# Mutating a minibinder against a Pseudomonas DUF3757 protein

A phenylalanine sits on a β-strand of the target, a DUF3757 domain-containing protein from Pseudomonas fluorescens, amid hydrophobic side chains fringed with arginines. A 63-residue minibinder is modelled against this surface. Every structure and binding effect described here comes from computation, and none from experiment.

Target: MLRCVFFSLFFTLPVSGWAMDIDHCPTPERIKNKQGIYTASTISRQGQWIGALSSDAPAAITRFIRAVYFSNPTEGMERGILHRCTYRTASNEMVDLNFHANKALQLSVRLLDRENWKKRNSPTGLHMYVCTSKEEGGCVFSVLE

Starting binder: QLSARERFKKLYEEAKKKYPNYKIQVAVVKVGDDDDDDDYEYAIFIMDKNGRIVRVKSVRLAR

Backbone model:
Amino acid sequence: MLRCVFFSLFFTLPVSGWAMDIDHCPTPERIKNKQGIYTASTISRQGQWIGALSSDAPAAITRFIRAVYFSNPTEGMERGILHRCTYRTASNEMVDLNFHANKALQLSVRLLDRENWKKRNSPTGLHMYVCTSKEEGGCVFSVLE
Amino acid sequence: QLSARERFKKLYEEAKKKYPNYKIQVAVVKVGDDDDDDDYEYAIFIMDKNGRIVRVKSVRLAR
């Protein structure tokens, strides 16, 4: 009898276990500001969100603006670089947060919830996608190796 | 303070030194929309031999 198999299905739900490398741009309230160094934890635990603002009085981040992703034409949304997440501060200054990977190299990502990623004009035949979703986790991707 | 053009030139020269065996492509990229004051960047795309982008570096243009 497969009684243990039924119990195993609950703690191995594909969404949570299979999606272990999922990440997204941090919400404004999760971003800490220490004298113009802005940080947030990643959900995937494969790096840290880091940004900086050179200002005499750097303010707290209050609003998410967009995420930007680049890829070559053959890979499209399947593999590319999550360039940055962009925010506005209470003083209306722009701050970019980058995914600083734990490994030495910048990690590739695959875009998820593709309806939230809109293709924009890009130079030189490269693909650019932009996400402006204001929902938590609306600009979501999976981290690749 | 260095201008965006000066910061970009510095970043480009650093990239050429750090990635001598990679293809380096530069462009001006519009990342914003019309209602957000046309957010533009000088961008550097560092690509491997297969054309895969392995690094993106950029300097935001002044608003």

Each design mutates the best binder so far, called the template, and is compared with it. Residues numbered up to 63 are the binder's, and all higher numbers are the target's.

## Design 1: p.Val29Ala/p.Arg52Gln

Problem: Val29, in the first strand, rests against target Phe70, Pro123 and Met128. Loop residue Arg52 forms a salt bridge with Glu75 but lies near the like-charged Arg79. What do alanine and glutamine do here?

Solution: They are predicted to weaken binding greatly. Ala29 only grazes Phe70 and Met128, and the salt bridge disappears. Lost packing, lost charge pairing or both could be responsible.

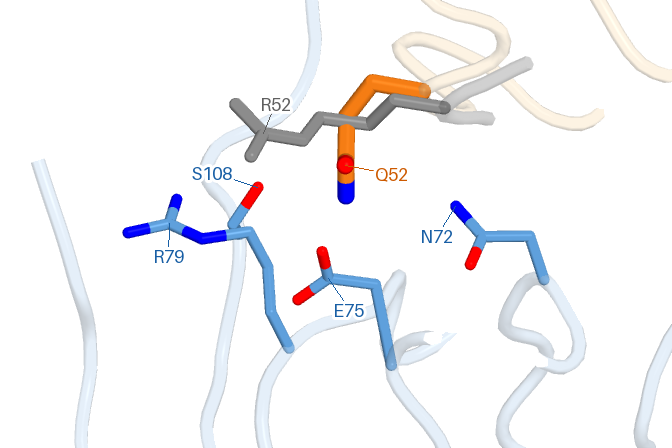
Mutation p.Arg52Gln, old side chain gray and new orange, with target Asn72, Glu75, Arg79 and Ser108 in blue. Dashes in these pictures mark polar contacts in a single prediction; a bond that most other predictions lack is treated as absent in the text.

## Design 2: p.Val31Pro

Problem: Val31, in a loop, touches target Val68 and hydrogen-bonds through its backbone to Arg66 and Arg120. How does proline compare?

Solution: Proline is predicted to strengthen binding, and this design becomes the template. Those hydrogen bonds drop out, but the ring contacts both Val68 and Met128, while binder Asp39 gains Arg84 and Met94 as partners. Proline may stiffen the loop in a useful shape.

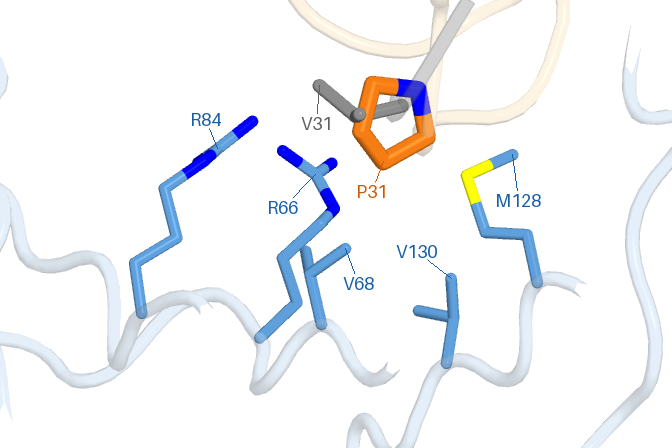
Mutation p.Val31Pro with target Arg66, Val68, Arg84, Met128 and Val130.

## Design 3: p.Ala27Pro/p.Asp36Trp

Problem: Ala27, in the first strand, meets target Pro123, and loop residue Asp36 brushes Arg66. What follows from proline and tryptophan?

Solution: The pair is predicted to be very harmful. Pro27 still meets Pro123, and Trp36 finds no stable partner. Contacts explain little, though proline lacks the backbone NH used in strand pairing and may disturb the binder's sheet.

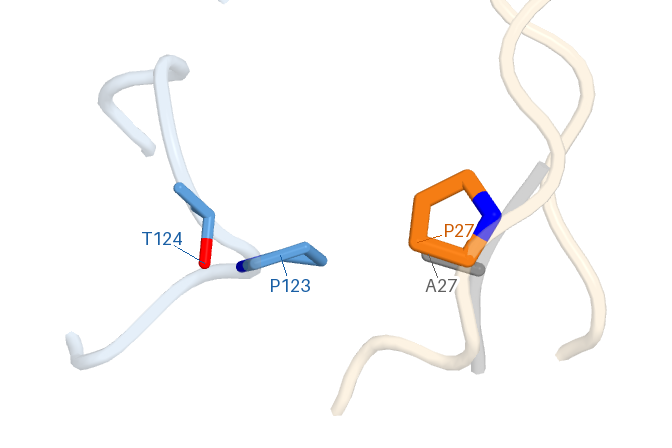
Mutation p.Ala27Pro with target Pro123 and Thr124.

## Design 4: p.Val54Ile

Problem: Val54, in the third strand, lightly touches target Ile81 and Gln106. Does an extra carbon matter?

Solution: It is predicted to be harmless but brings no gain, so the template stays. Ile54 makes the same faint contacts, apparently with no pocket to fill.

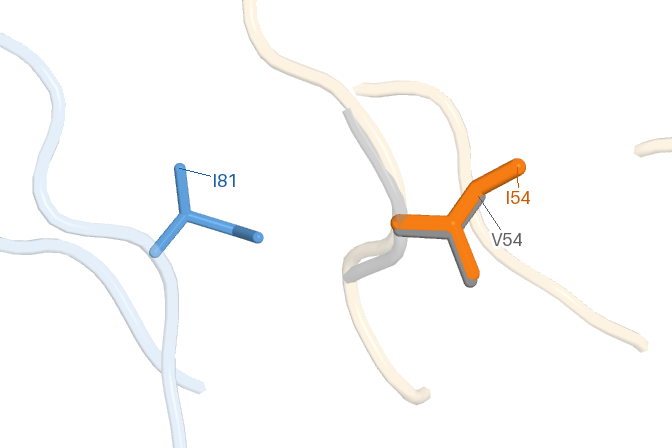
Mutation p.Val54Ile with target Ile81.

## Design 5: p.Gln25Glu

Problem: Gln25, in the first strand, grazes target Thr124 and Leu126. What happens when its amide becomes an acid?

Solution: The mutation is predicted to weaken binding. Glu25 has no lasting target contact. A carboxylate cannot donate hydrogen bonds and is costly to shield from water, which may make it a poor neighbour for this uncharged stretch of loop.

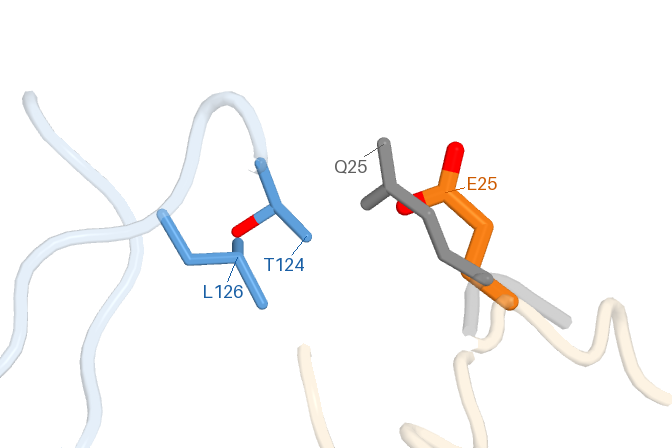
Mutation p.Gln25Glu with target Thr124 and Leu126.

## Design 6: p.Phe45Leu

Problem: Phe45, in the second strand, lies against target Phe70 and Leu126. How does leucine fare?

Solution: Leucine is predicted to be harmful. It reaches both partners, but binder Asp39 loses Arg84 and Met94, and Glu41 loses its hydrogen bond to His83. The smaller side chain probably fills the space less well, shifting how the binder sits.

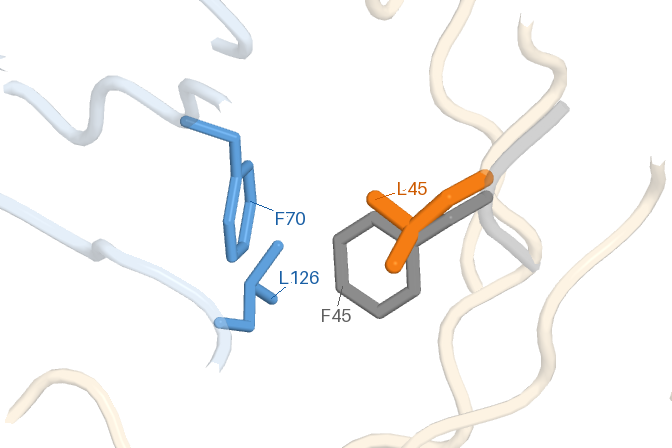
Mutation p.Phe45Leu with target Phe70 and Leu126.

## Design 7: p.Phe45Tyr

Problem: Tyrosine adds a hydroxyl to the ring that meets target Phe70 and Leu126. What is its effect?

Solution: It is predicted to weaken binding sharply. Both contacts survive and binder Val54 gains a backbone hydrogen bond to Gln106, but Asp39 loses its salt bridges to Arg66 and Arg84. The hydroxyl may be too bulky or polar for this hydrophobic spot.

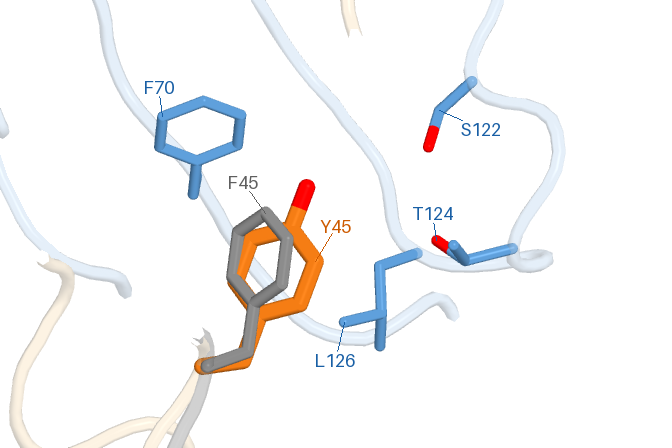
Mutation p.Phe45Tyr with target Phe70, Ser122, Thr124 and Leu126.

## Design 8: p.Val29Arg/p.Asp37Gln

Problem: In the template, Val29 contacts target Phe70, and loop residue Asp37 contacts Met94. How do arginine and glutamine compare?

Solution: Together they are predicted to be very harmful. Arg29 exchanges Phe70 for Met128, Gln37 scarcely reaches Met94, and binder Pro31 loses its packing. As in design 1, position 29 withdraws from Phe70, which suggests that valine fits there, though neither design isolates it.

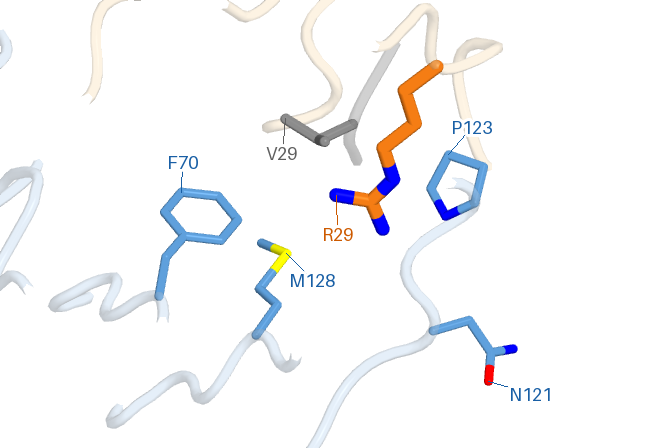
Mutation p.Val29Arg with target Phe70, Asn121, Pro123 and Met128.

## Design 9: p.Lys30Met/p.Val56His

Problem: Loop residue Lys30 skims target Met128, while Val56, in the third strand, nestles against Phe70, Ile81 and His83. What do methionine and histidine bring?

Solution: This combination is predicted to weaken binding. Met30 stays marginal. His56 hydrogen-bonds to His83 and Gln106 but leaves Phe70, and the polar gains may not repay that lost hydrophobic contact.

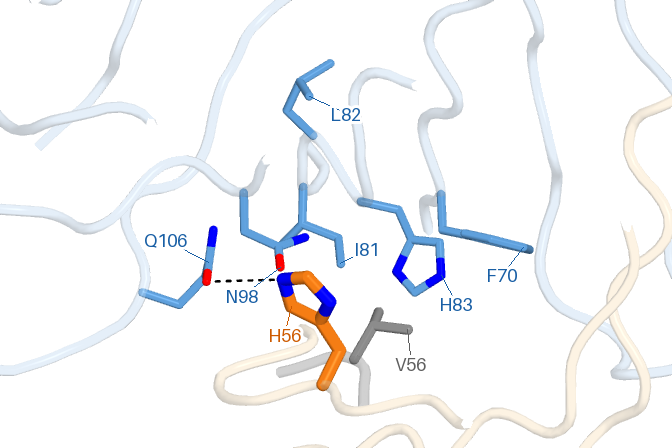
Mutation p.Val56His with target Phe70, Ile81, His83 and Gln106.

## Design 10: p.Pro31Val/p.Phe45Ile

Problem: Pro31 covers target Val68 and Met128, and Phe45 covers Phe70 and Leu126. What if both become β-branched residues?

Solution: Predicted binding weakens greatly. Val31 regains a backbone hydrogen bond to Arg120 but loses Met128, and Ile45 misses Phe70. Both probably contribute, since the first mutation undoes the gain of design 2.

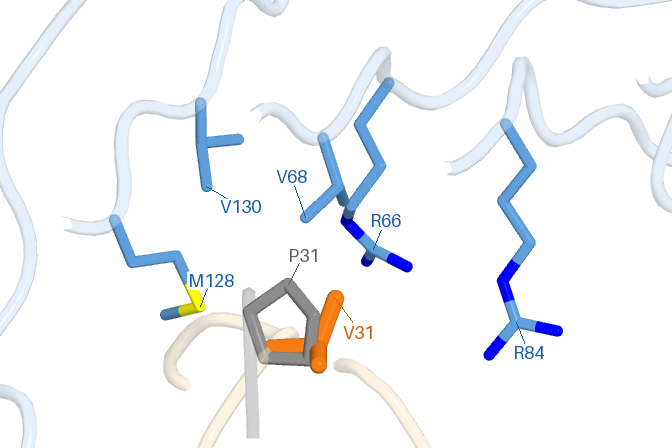
Mutation p.Pro31Val with target Arg66, Val68, Arg84, Met128 and Val130.

## Design 11: p.Phe45Leu/p.Arg55Lys

Problem: Phe45 touches target Phe70 and Leu126, and Arg55, in the third strand, leans on Gln106. How does leucine at 45 fare with lysine at 55?

Solution: The pair is predicted to be harmful. Lys55 keeps Gln106 and hydrogen-bonds to the backbone of Ala104, but Leu45 loses Phe70. The result resembles leucine alone, so lysine seems to change little.

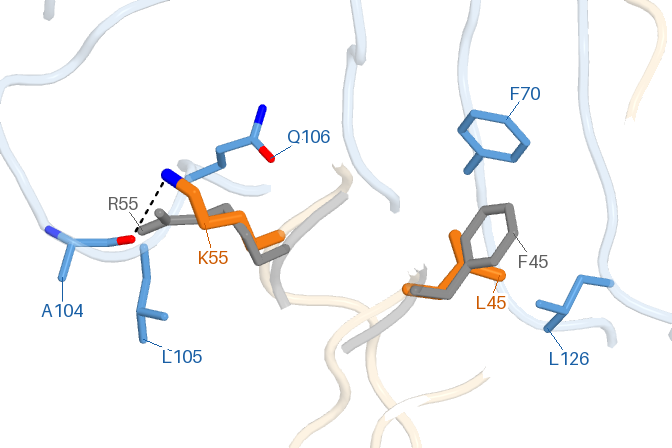
Mutations p.Phe45Leu/p.Arg55Lys with target Phe70, Ala104, Leu105, Gln106 and Leu126.

## Design 12: p.Phe45Met/p.Val54Leu

Problem: Phe45 sits on target Phe70 and Leu126, while Val54 only brushes Ile81 and Gln106. What do methionine and leucine do?

Solution: They are predicted to weaken binding severely. Both keep the same partners, so contacts do not explain the drop. Flexible methionine may be a poor substitute for a flat ring, and leucine favors strands less than valine does.

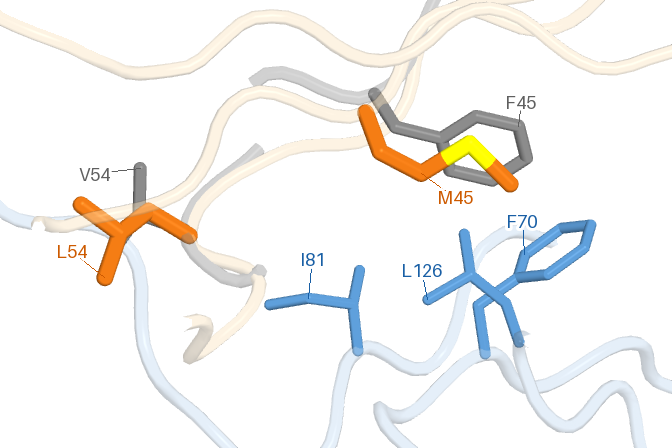
Mutations p.Phe45Met/p.Val54Leu with target Phe70, Ile81 and Leu126.

## Design 13: p.Gly51Thr/p.Arg60Asn

Problem: Loop residue Gly51 hydrogen-bonds through its backbone to target Asn72. Arg60, in the third strand, touches Met94 and pairs with Asp96, close to the positive Arg84. What changes with threonine and asparagine?

Solution: Predicted binding is about the same, and the template is retained. Thr51 keeps the backbone bond, while Asn60 leaves the interface. Losing a repulsion may offset losing a salt bridge.

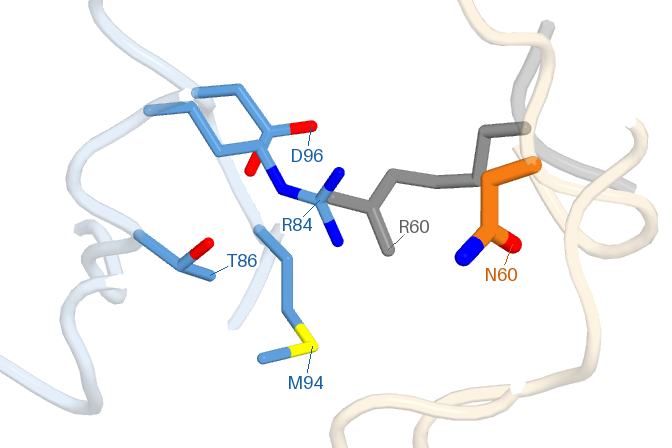
Mutation p.Arg60Asn with target Arg84, Thr86, Met94 and Asp96.

## Design 14: p.Arg52Gln/p.Val56Ile

Problem: Arg52 pairs with target Glu75 beside Arg79, and Val56 contacts Phe70, Ile81 and His83. How do glutamine and isoleucine perform?

Solution: They are predicted to be harmless, with no gain to carry forward. Gln52 hydrogen-bonds to Glu75, and Ile56 keeps all three partners while adding a backbone hydrogen bond to Gln106. Both mutations may be neutral, or their effects may cancel.

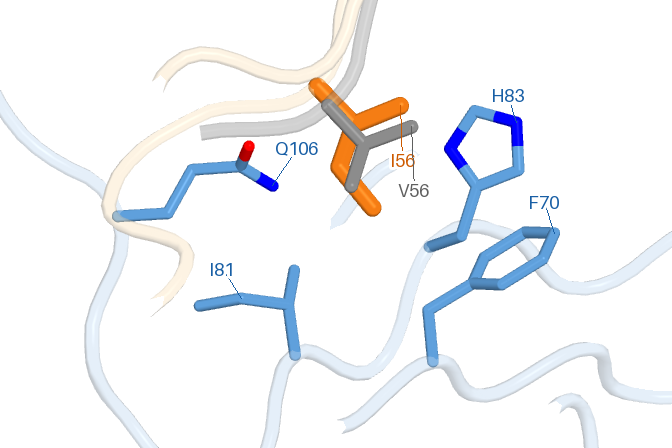
Mutation p.Val56Ile with target Phe70, Ile81, His83 and Gln106.

## Design 15: p.Lys30Tyr/p.Ser58Ile

Problem: Lys30 grazes target Met128, and Ser58, in the third strand, hydrogen-bonds to His83. What is the effect of tyrosine and isoleucine?

Solution: This design is predicted to be very harmful. Tyr30 makes only glancing contacts, and Ile58 presses on Phe70 and His83. Binder Pro31 loses Val68, and Asp39 loses both salt bridges, so bulk at either position may push the loop out of place.

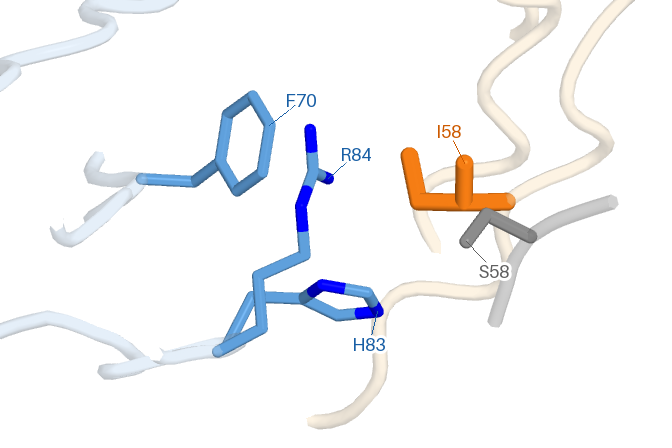
Mutation p.Ser58Ile with target Phe70, His83 and Arg84.

## Design 16: p.Lys18Glu/p.Val56Ile

Problem: Lys18, in the helix, has no stable target contact, while Val56 meets target Phe70, Ile81 and His83. What comes of glutamate and isoleucine?

Solution: The pair is predicted to be helpful and becomes the template. Ile56 again keeps its partners and adds the backbone bond to Gln106, while binder Tyr19 and Val54 reach Leu105. Isoleucine may fill the patch better, and Glu18, still without contacts, may act through overall charge. Neither is tested alone.

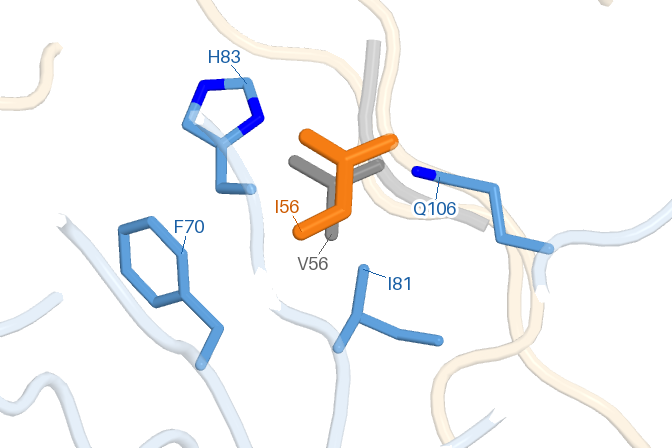
Mutation p.Val56Ile with target Phe70, Ile81, His83 and Gln106.

## Design 17: p.Gly32Ala

Problem: Loop residue Gly32 just reaches target Arg66. What does a methyl group do?

Solution: It is predicted to be harmless, and the template stands. Ala32 makes the same slight contact, so the loop seems to have room for a small side chain.

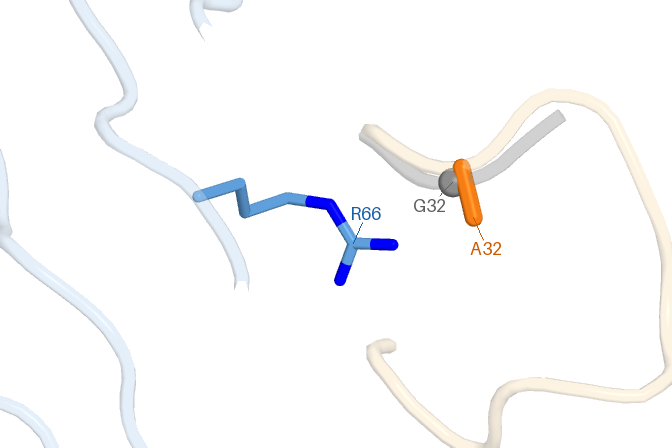
Mutation p.Gly32Ala with target Arg66.

## Design 18: p.Gly32Tyr

Problem: What if Gly32, still brushing target Arg66, becomes tyrosine?

Solution: Tyrosine is predicted to weaken binding. It lies against Arg66, but the salt bridges from binder Asp37 to Arg66 and from Asp39 to Arg84 disappear. Unlike alanine, the ring probably crowds the acidic loop.

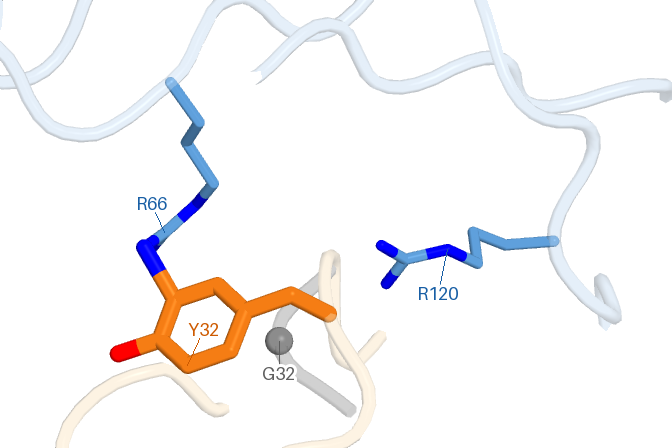
Mutation p.Gly32Tyr with target Arg66 and Arg120.

## The resulting binder

Design 16 is the best overall, carrying p.Lys18Glu/p.Val31Pro/p.Val56Ile. Its interface is modelled with confidence, and it is predicted to bind far better than the starting binder.

Final binder: QLSARERFKKLYEEAKKEYPNYKIQVAVVKPGDDDDDDDYEYAIFIMDKNGRIVRIKSVRLAR

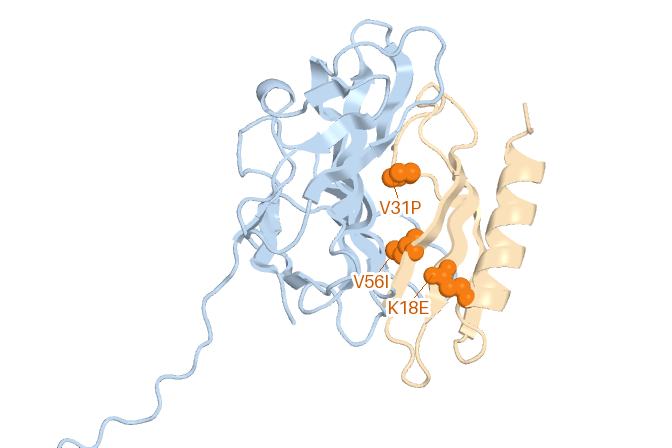
The final complex, with the target pale blue, the binder pale orange and side chains that differ from the start as orange spheres.

## What this target wants

The predictions favor close hydrophobic packing around target Phe70, supplied by binder Val29, Phe45, Ile53 and Ile56. Position 45 looks the most demanding, as every design that replaces its phenylalanine fares worse. Valine or isoleucine suits position 56, and proline suits 31, against Val68 and Met128.

Around this core, the models keep binder Asp33, Asp37, Asp38, Asp39 and Glu41 paired with target Arg66, Arg84, Arg88 and Arg120, and the third strand hydrogen-bonded to Gln106. Positions 51, 52 and 60 look more forgiving, though only in paired mutations.

The predictions argue against an acid at 25 and a large ring at 32. With less certainty, because the mutations come in pairs, they also disfavor proline at 27, alanine or arginine at 29, histidine at 56 and added bulk at 58.